Scientist: The target is the ribosomal processing cysteine protease Prp from Dethiosulfovibrio: MTKVVISRRNGLIYALSVEGHSGYAPSGEDIVCAAVTTLVQALHIGLSDVLGNPVDSCVDQENTKIALEWHGISPEVQAIAATICESFRALAETYPENVQLVEVQEDAS

The starting design is a 73-residue minibinder: HESSSERARRIARRAERIARRFGENSEYAEAVLFALAQLARARRGTRDRRVREALLRLMERLVERFERMADNQ

Predicted starting complex, target first:
């Protein structure tokens, strides 16, 4: 199962991580794994390349984890981040045994 | 000068043509088409001109990346 964690603070999305294998199909035949990877790449390209908003990235191959963090608050940054979040939500709804979406509020009060 | 709606339609047609080059069973082609569909849906759901342009530019970048992968097959 792939666990997707989306982090919010003050109503703004500022981080995303994905960890683990989907377990849908063997490597090279896994549409779920390909979709997860493509969405992470789209988020990174959208923020760093299209918008010029720096993204801190970390890859942990040992734990099969990719983490992205950013600080931009513009409507464009939030729209791209929200679109990727909704895309992961759609993926988790279609493949509930392979993708889990967890949303974290840093300041719940 | 091409409208943003014409750009969006042109991007969608490019993506479909490239997907055919990969074949029906390419998990990467399906993943890229899924991402493009989600971005297009988000773009239709907003009237903010700057957001619409940012989403469209991201769609363009994804298709360009997809083309480069297809050309390297």
């Amino acid at each position: 199962m792939t666990k997707v964690v989306i982090s919010r603070r003050n109503g703004l999305i500022y981080a995303l991580s994905v960890e683990g294998h989907s377990g849908y199909a063997p490597s090279g035949e896994d549409i779920v794994c390909a979709a997860v990877t493509t969405l992470v790449q789209a988020l990174h390209i959208g923020l760093s390349d299209v918008l010029g908003n720096p993204v801190d990235s970390c890859v942990d191959q040992e734990n099969t984890k990719i983490a992205l963090e950013w600080h931009g608050i513009s409507p464009e940054v939030q729209a791209i981040a929200a679109t990727i979040c909704e895309s992961f939500r759609a993926l988790a709804e279609t493949y509930p045994e392979n993708v889990q979406l967890v949303e974290v509020q840093e300041d719940a009060s | 000068h091409e409208s943003s709606s014409e750009r969006a339609r042109r991007i969608a047609r490019r993506a479909e043509r490239i997907a055919r080059r990969f074949g029906e069973n390419s998990e990467y082609a399906e993943a890229v088409l899924f991402a493009l569909a989600q971005l297009a849906r988000a773009r239709r759901g907003t009237r903010d001109r700057r957001v619409r342009e940012a989403l469209l530019r991201l769609m363009e970048r994804l298709v360009e990346r997809f083309e480069r992968m297809a050309d390297n097959q």

Where do they meet?

Colleague: Binder helices 2 and 3 cover a mostly helical, hydrophobic target surface that includes Ile31, Leu39, Ile45 and Ile80. Binder Arg50 and Arg61 add salt bridges to target Glu76 and Asp49, respectively. Every structure and binding outcome here is computed, not measured.

Scientist: Call the best design so far the reference. What does a round of binder alanine 35 to serine, arginine 61 to phenylalanine and leucine 62 to asparagine do?

Colleague: Predicted binding is much weaker. Arg61 loses the charge that pairs with target Asp49, and Leu62, against target Ala42, turns polar. Either could matter, but the variant cannot be placed reliably.

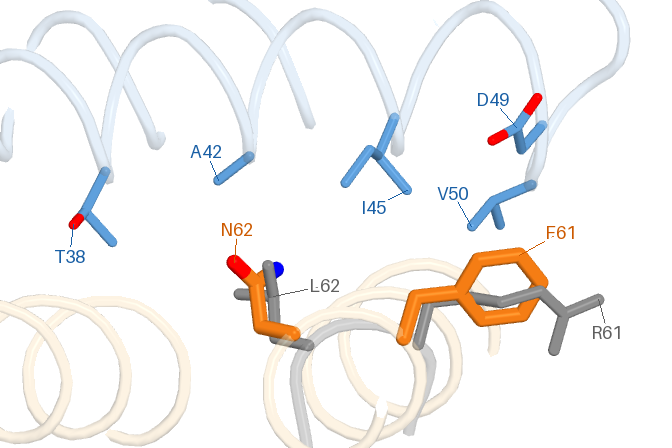
Arginine 61 to phenylalanine and leucine 62 to asparagine near target Ala42, Ile45 and Asp49, with old side chains gray, new ones orange and target residues blue. Only one of the repeated predictions is pictured each time, with dashes for its possible hydrogen bonds; the text goes by what most predictions agree on, which may be fewer bonds.

Scientist: And glutamate 27 to tyrosine, tyrosine 28 to leucine and phenylalanine 34 to leucine?

Colleague: That scores far below the reference. Binder Phe34 rests against target Leu39 and Ser87, whereas leucine only grazes Leu91. Position 27 also trades target Asp30 and Ala34 for Gly28 and Glu29. Losing the Phe34 ring is a plausible cause, though not isolated.

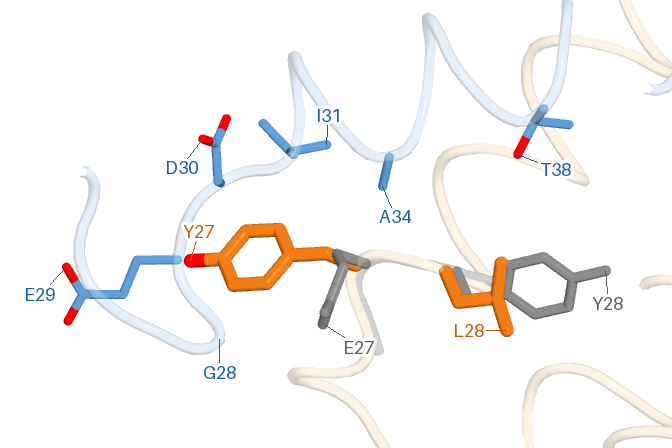
Glutamate 27 to tyrosine and tyrosine 28 to leucine near target Glu29, Ile31 and Thr38.

Scientist: What about alanine 31 to phenylalanine, leucine 58 to phenylalanine and arginine 61 to glycine?

Colleague: The set is predicted to be severely damaging, with no dependable binding arrangement. Binder Ala31 faces target Ala34 and Ala35, while Leu58 nestles among target residues including Ile45, Gly46 and Ile80. Rings may crowd these spots, and glycine both removes a salt bridge and tends to loosen helices.

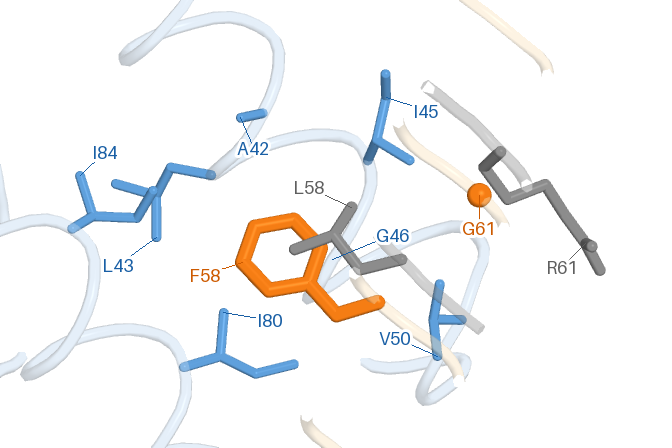
Leucine 58 to phenylalanine and arginine 61 to glycine near target Ile45, Gly46 and Ile80.

Scientist: Arginine 50 to tyrosine?

Colleague: Predicted binding is unchanged. Tyrosine still touches target Glu76 without the salt bridge, suggesting that this charge pair is dispensable. The starting design remains the reference.

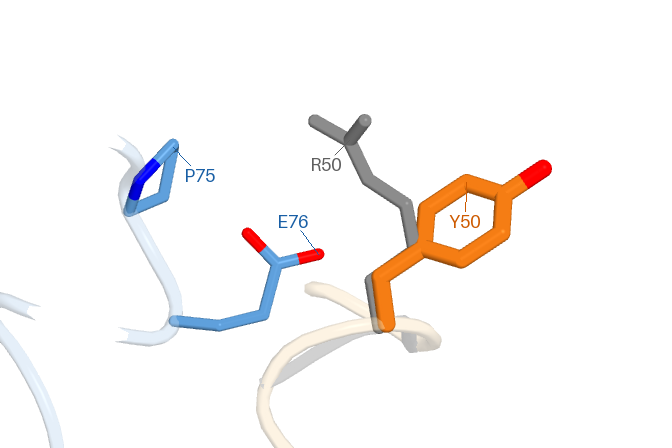
Arginine 50 to tyrosine near target Pro75 and Glu76.

Scientist: Glutamate 30 to phenylalanine?

Colleague: It is predicted to be beneficial and joins the reference. Glutamate meets target Ile31, while the ring covers both Ile31 and Ala35, probably a better match for that nonpolar patch. Nearby, binder Glu27 gains hydrogen bonds to the target's loop backbone, and Phe34 trades target Leu39 for Leu91.

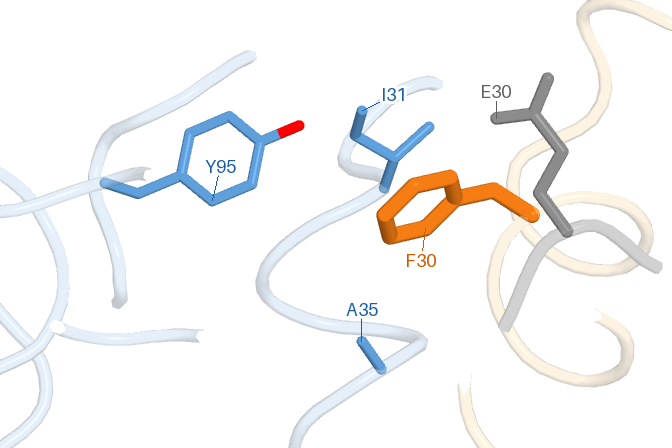
Glutamate 30 to phenylalanine near target Ile31, Ala35 and Tyr95.

Scientist: How about a round of arginine 41 to methionine, aspartate 48 to leucine and arginine 61 to histidine?

Colleague: Predicted binding is sharply reduced, and the binder's placement becomes uncertain. Binder Arg41 and Asp48 hardly engage the target, so suspicion falls on position 61, where short, mostly uncharged histidine would pair poorly with target Asp49. The other edits could still contribute.

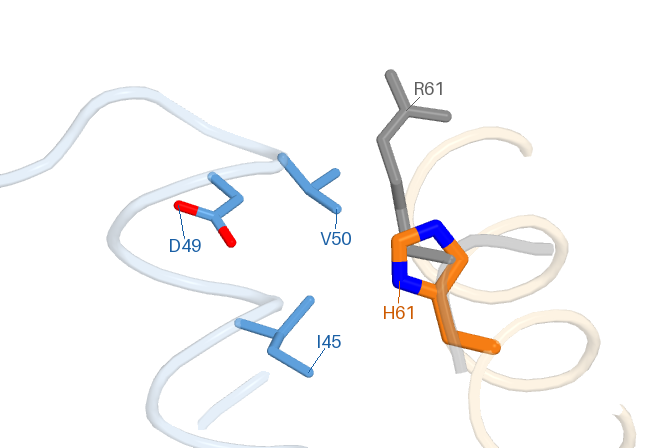
Arginine 61 to histidine near target Ile45, Asp49 and Val50.

Scientist: Asparagine 25 to glutamate?

Colleague: This is predicted to be neutral and is not kept. Neither side chain at this binder loop position makes lasting contact with the target.

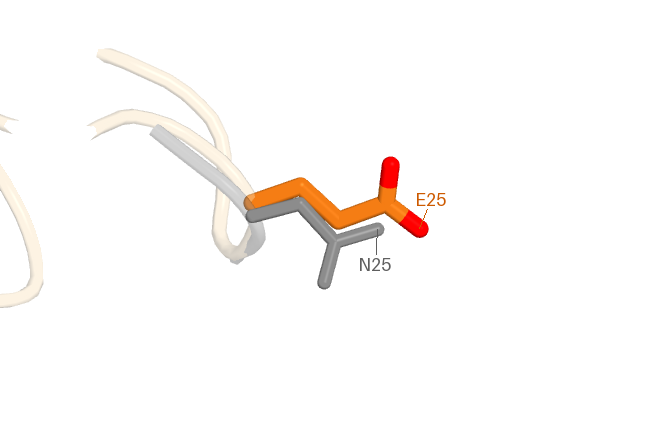
Asparagine 25 to glutamate, with no target residue close enough to draw.

Scientist: What of glutamate 27 to proline, tyrosine 28 to glutamine and leucine 55 to phenylalanine?

Colleague: Predicted binding is improved, and all three edits enter the reference. On helix 3, Leu55 only brushes target Ile80 and Thr83, but phenylalanine settles against both and Ala79. Pro27 gives up glutamate's hydrogen bonds and lies along target Glu29, Asp30 and Ile31, while position 28 has no stable contact either way. Fuller hydrophobic packing may help, as may proline's rigidity, but their shares cannot be separated.

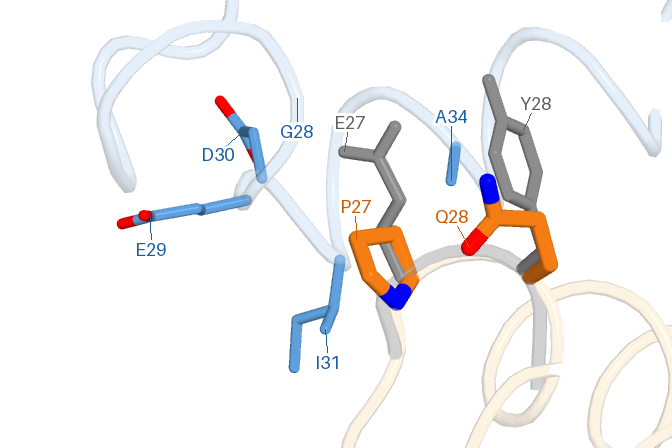
Glutamate 27 to proline and tyrosine 28 to glutamine near target Glu29, Asp30 and Ile31.

Scientist: Alanine 31 to glutamine, phenylalanine 34 to methionine and arginine 61 to glutamine?

Colleague: Together they are predicted to be strongly deleterious. Gln31 gains a hydrogen bond to target Thr38, but Met34 lacks the ring's contacts with target Ser87 and Leu91. Gln61 stays against target Ile45 without bridging to Asp49. Those losses may outweigh the gain.

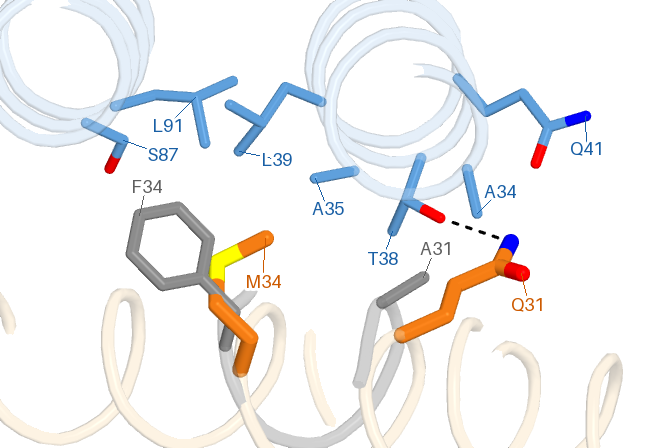
Alanine 31 to glutamine and phenylalanine 34 to methionine near target Thr38, Leu39, Ser87 and Leu91.

Scientist: And arginine 50 to glutamine, alanine 54 to arginine and phenylalanine 55 to methionine?

Colleague: This round scores far below the reference. Binder Arg50 and Ala54 both adjoin target Glu76. A long arginine at 54 might not fit, and methionine might cover target Ile80 less well than the ring, but there is no trustworthy model of the complex to check.

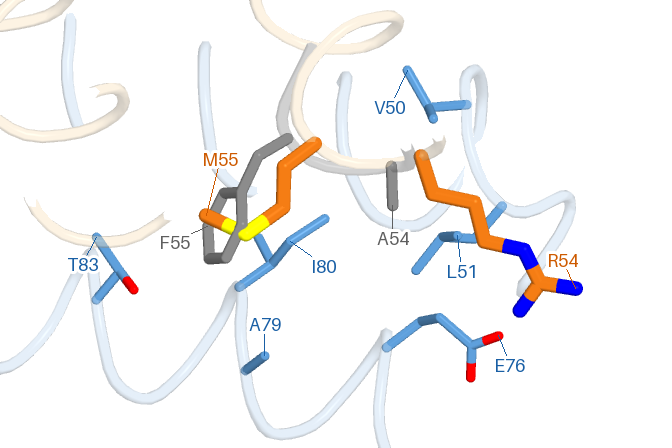
Alanine 54 to arginine and phenylalanine 55 to methionine, overlaid on the reference pose, near target Glu76, Ile80 and Thr83.

Scientist: What does alanine 31 to phenylalanine do alone?

Colleague: Predicted binding is far weaker. Alanine sits against target Ala34 and Thr38. The ring reaches target Ile31 and Ala35, but binder Phe30 loses those very contacts, and Phe34 loses target Leu91. The newcomer seems to displace its neighbours.

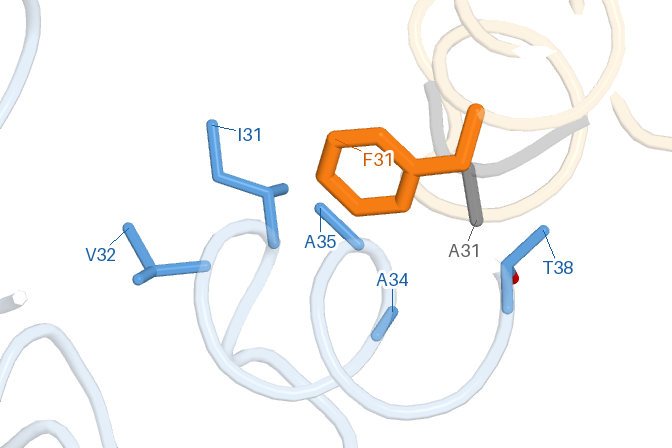
Alanine 31 to phenylalanine near target Ile31, Ala34 and Ala35.

Scientist: Phenylalanine 30 to tyrosine?

Colleague: It is predicted to be tolerated, without gain, so Phe30 stays. Tyrosine keeps target Ile31 and Ala35 and adds a hydrogen bond to Tyr95. That bond may merely repay the cost of taking the hydroxyl out of water.

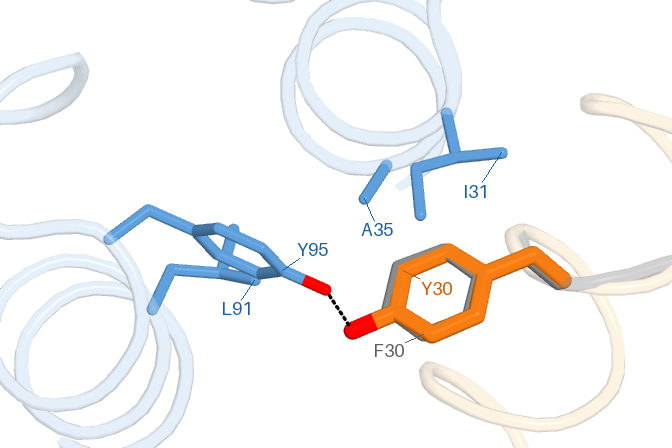
Phenylalanine 30 to tyrosine near target Ile31, Ala35 and Tyr95.

Scientist: Phenylalanine 66 to histidine?

Colleague: That scores about level with the reference and is not adopted. Contact with target Thr38 becomes faint, so this helix 3 contact probably contributes little.

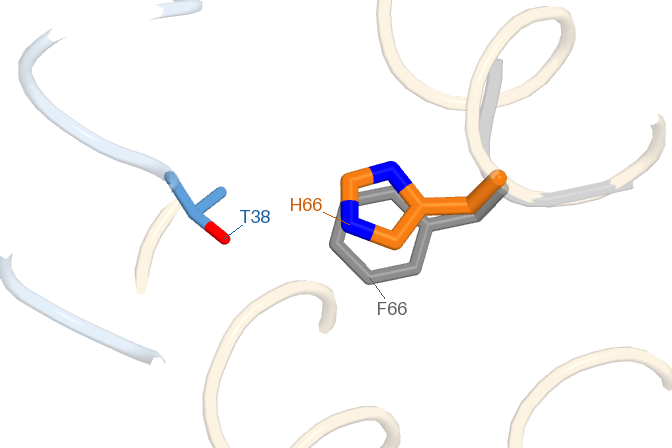
Phenylalanine 66 to histidine near target Thr38.

Scientist: How about alanine 31 to serine, valine 51 to asparagine and arginine 61 to glutamine?

Colleague: Predicted binding is greatly reduced. Ser31 hydrogen-bonds to target Thr38, but Asn51 loses most of valine's contact with target Pro75 and Glu76, and Gln61 leaves target Ile45 and Asp49. The binder shifts, and its Arg65 loses a hydrogen bond to target Gln41.

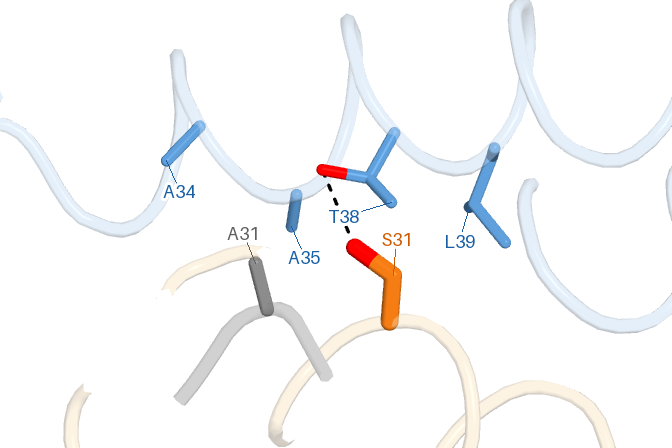
Alanine 31 to serine near target Ala34, Thr38 and Leu39.

Scientist: And alanine 31 to serine by itself?

Colleague: Predicted binding is unchanged, and the reference keeps alanine. Serine is small enough to retain target Ala34 and Thr38, adding a hydrogen bond to the latter. This points to the edits at 51 or 61 behind the previous round's loss.

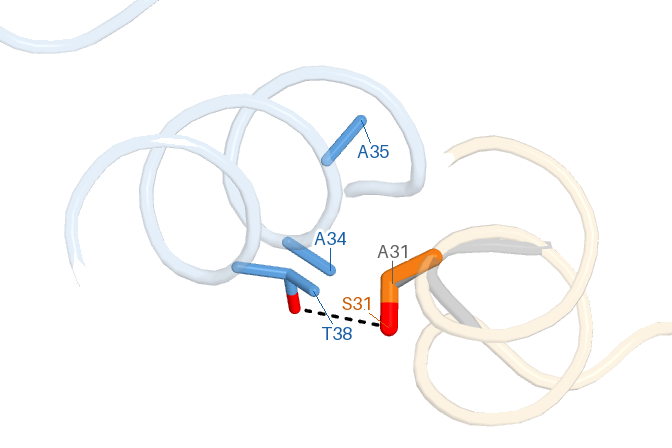
Alanine 31 to serine near target Ala34, Ala35 and Thr38.

Scientist: Phenylalanine 34 to leucine, alanine 42 to valine and arginine 57 to lysine?

Colleague: The combination scores below the reference. Leu34 loses target Leu39 and Ser87 and only skims Leu91. Val42 still meets target Thr83, while Lys57 lacks arginine's hydrogen bond to the backbone of target Val50. Either loss could contribute.

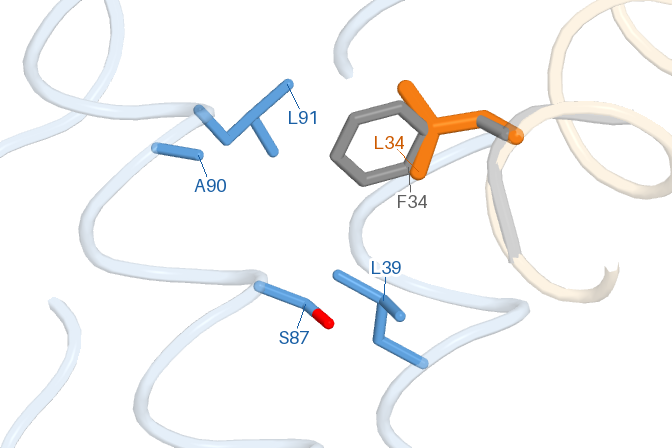
Phenylalanine 34 to leucine near target Leu39, Ser87 and Leu91.

Scientist: Glutamine 38 to arginine?

Colleague: The edit is predicted to be neutral and is left out. Both side chains lean on target Ser87, and the added charge gains no salt bridge.

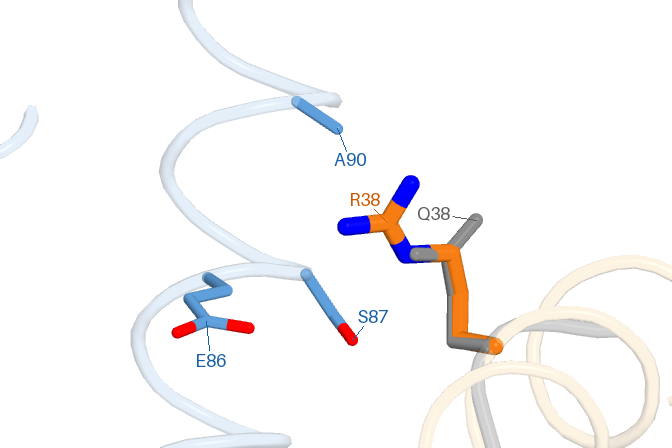
Glutamine 38 to arginine near target Glu86, Ser87 and Ala90.

Scientist: Which design comes out best?

Colleague: The one carrying glutamate 27 to proline, tyrosine 28 to glutamine, glutamate 30 to phenylalanine and leucine 55 to phenylalanine. Its predicted binding is much stronger than the start's, with a confidently modelled interface: HESSSERARRIARRAERIARRFGENSPQAFAVLFALAQLARARRGTRDRRVREAFLRLMERLVERFERMADNQ

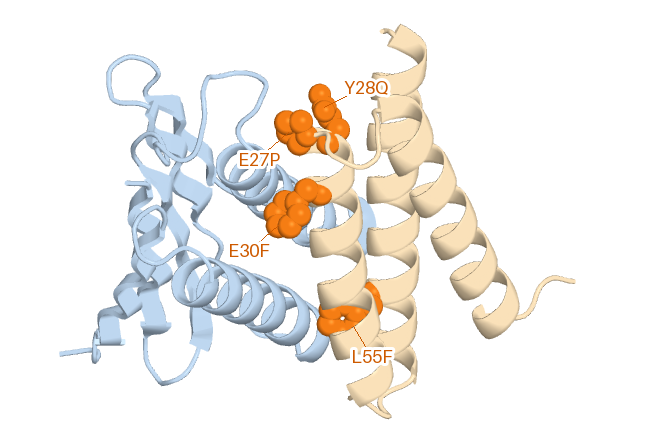
The final complex, with the target pale blue, the binder pale orange and side chains that differ from the start as orange spheres.

Scientist: So what does this target want from a binder?

Colleague: The predictions favor hydrophobic coverage from both helices. On helix 2, that means an aromatic ring at 30 over target Ile31 and Ala35, a small residue at 31, and probably phenylalanine at 34 against target Leu39, Ser87 and Leu91. On helix 3, they favor Phe55 and Leu58 around target Ile80, with Arg61 reaching target Asp49. The evidence for 34, 55, 58 and 61, as for Pro27, comes only from combined edits.

They argue against a bulky ring at 31 and, less directly, against shrinking Phe34, replacing Arg61 or making binder Val51 and Leu62 polar. Positions 25, 38, 50 and 66 accept the single edits tried, and extra hydrogen bonds from 30 or 31 bring no predicted gain.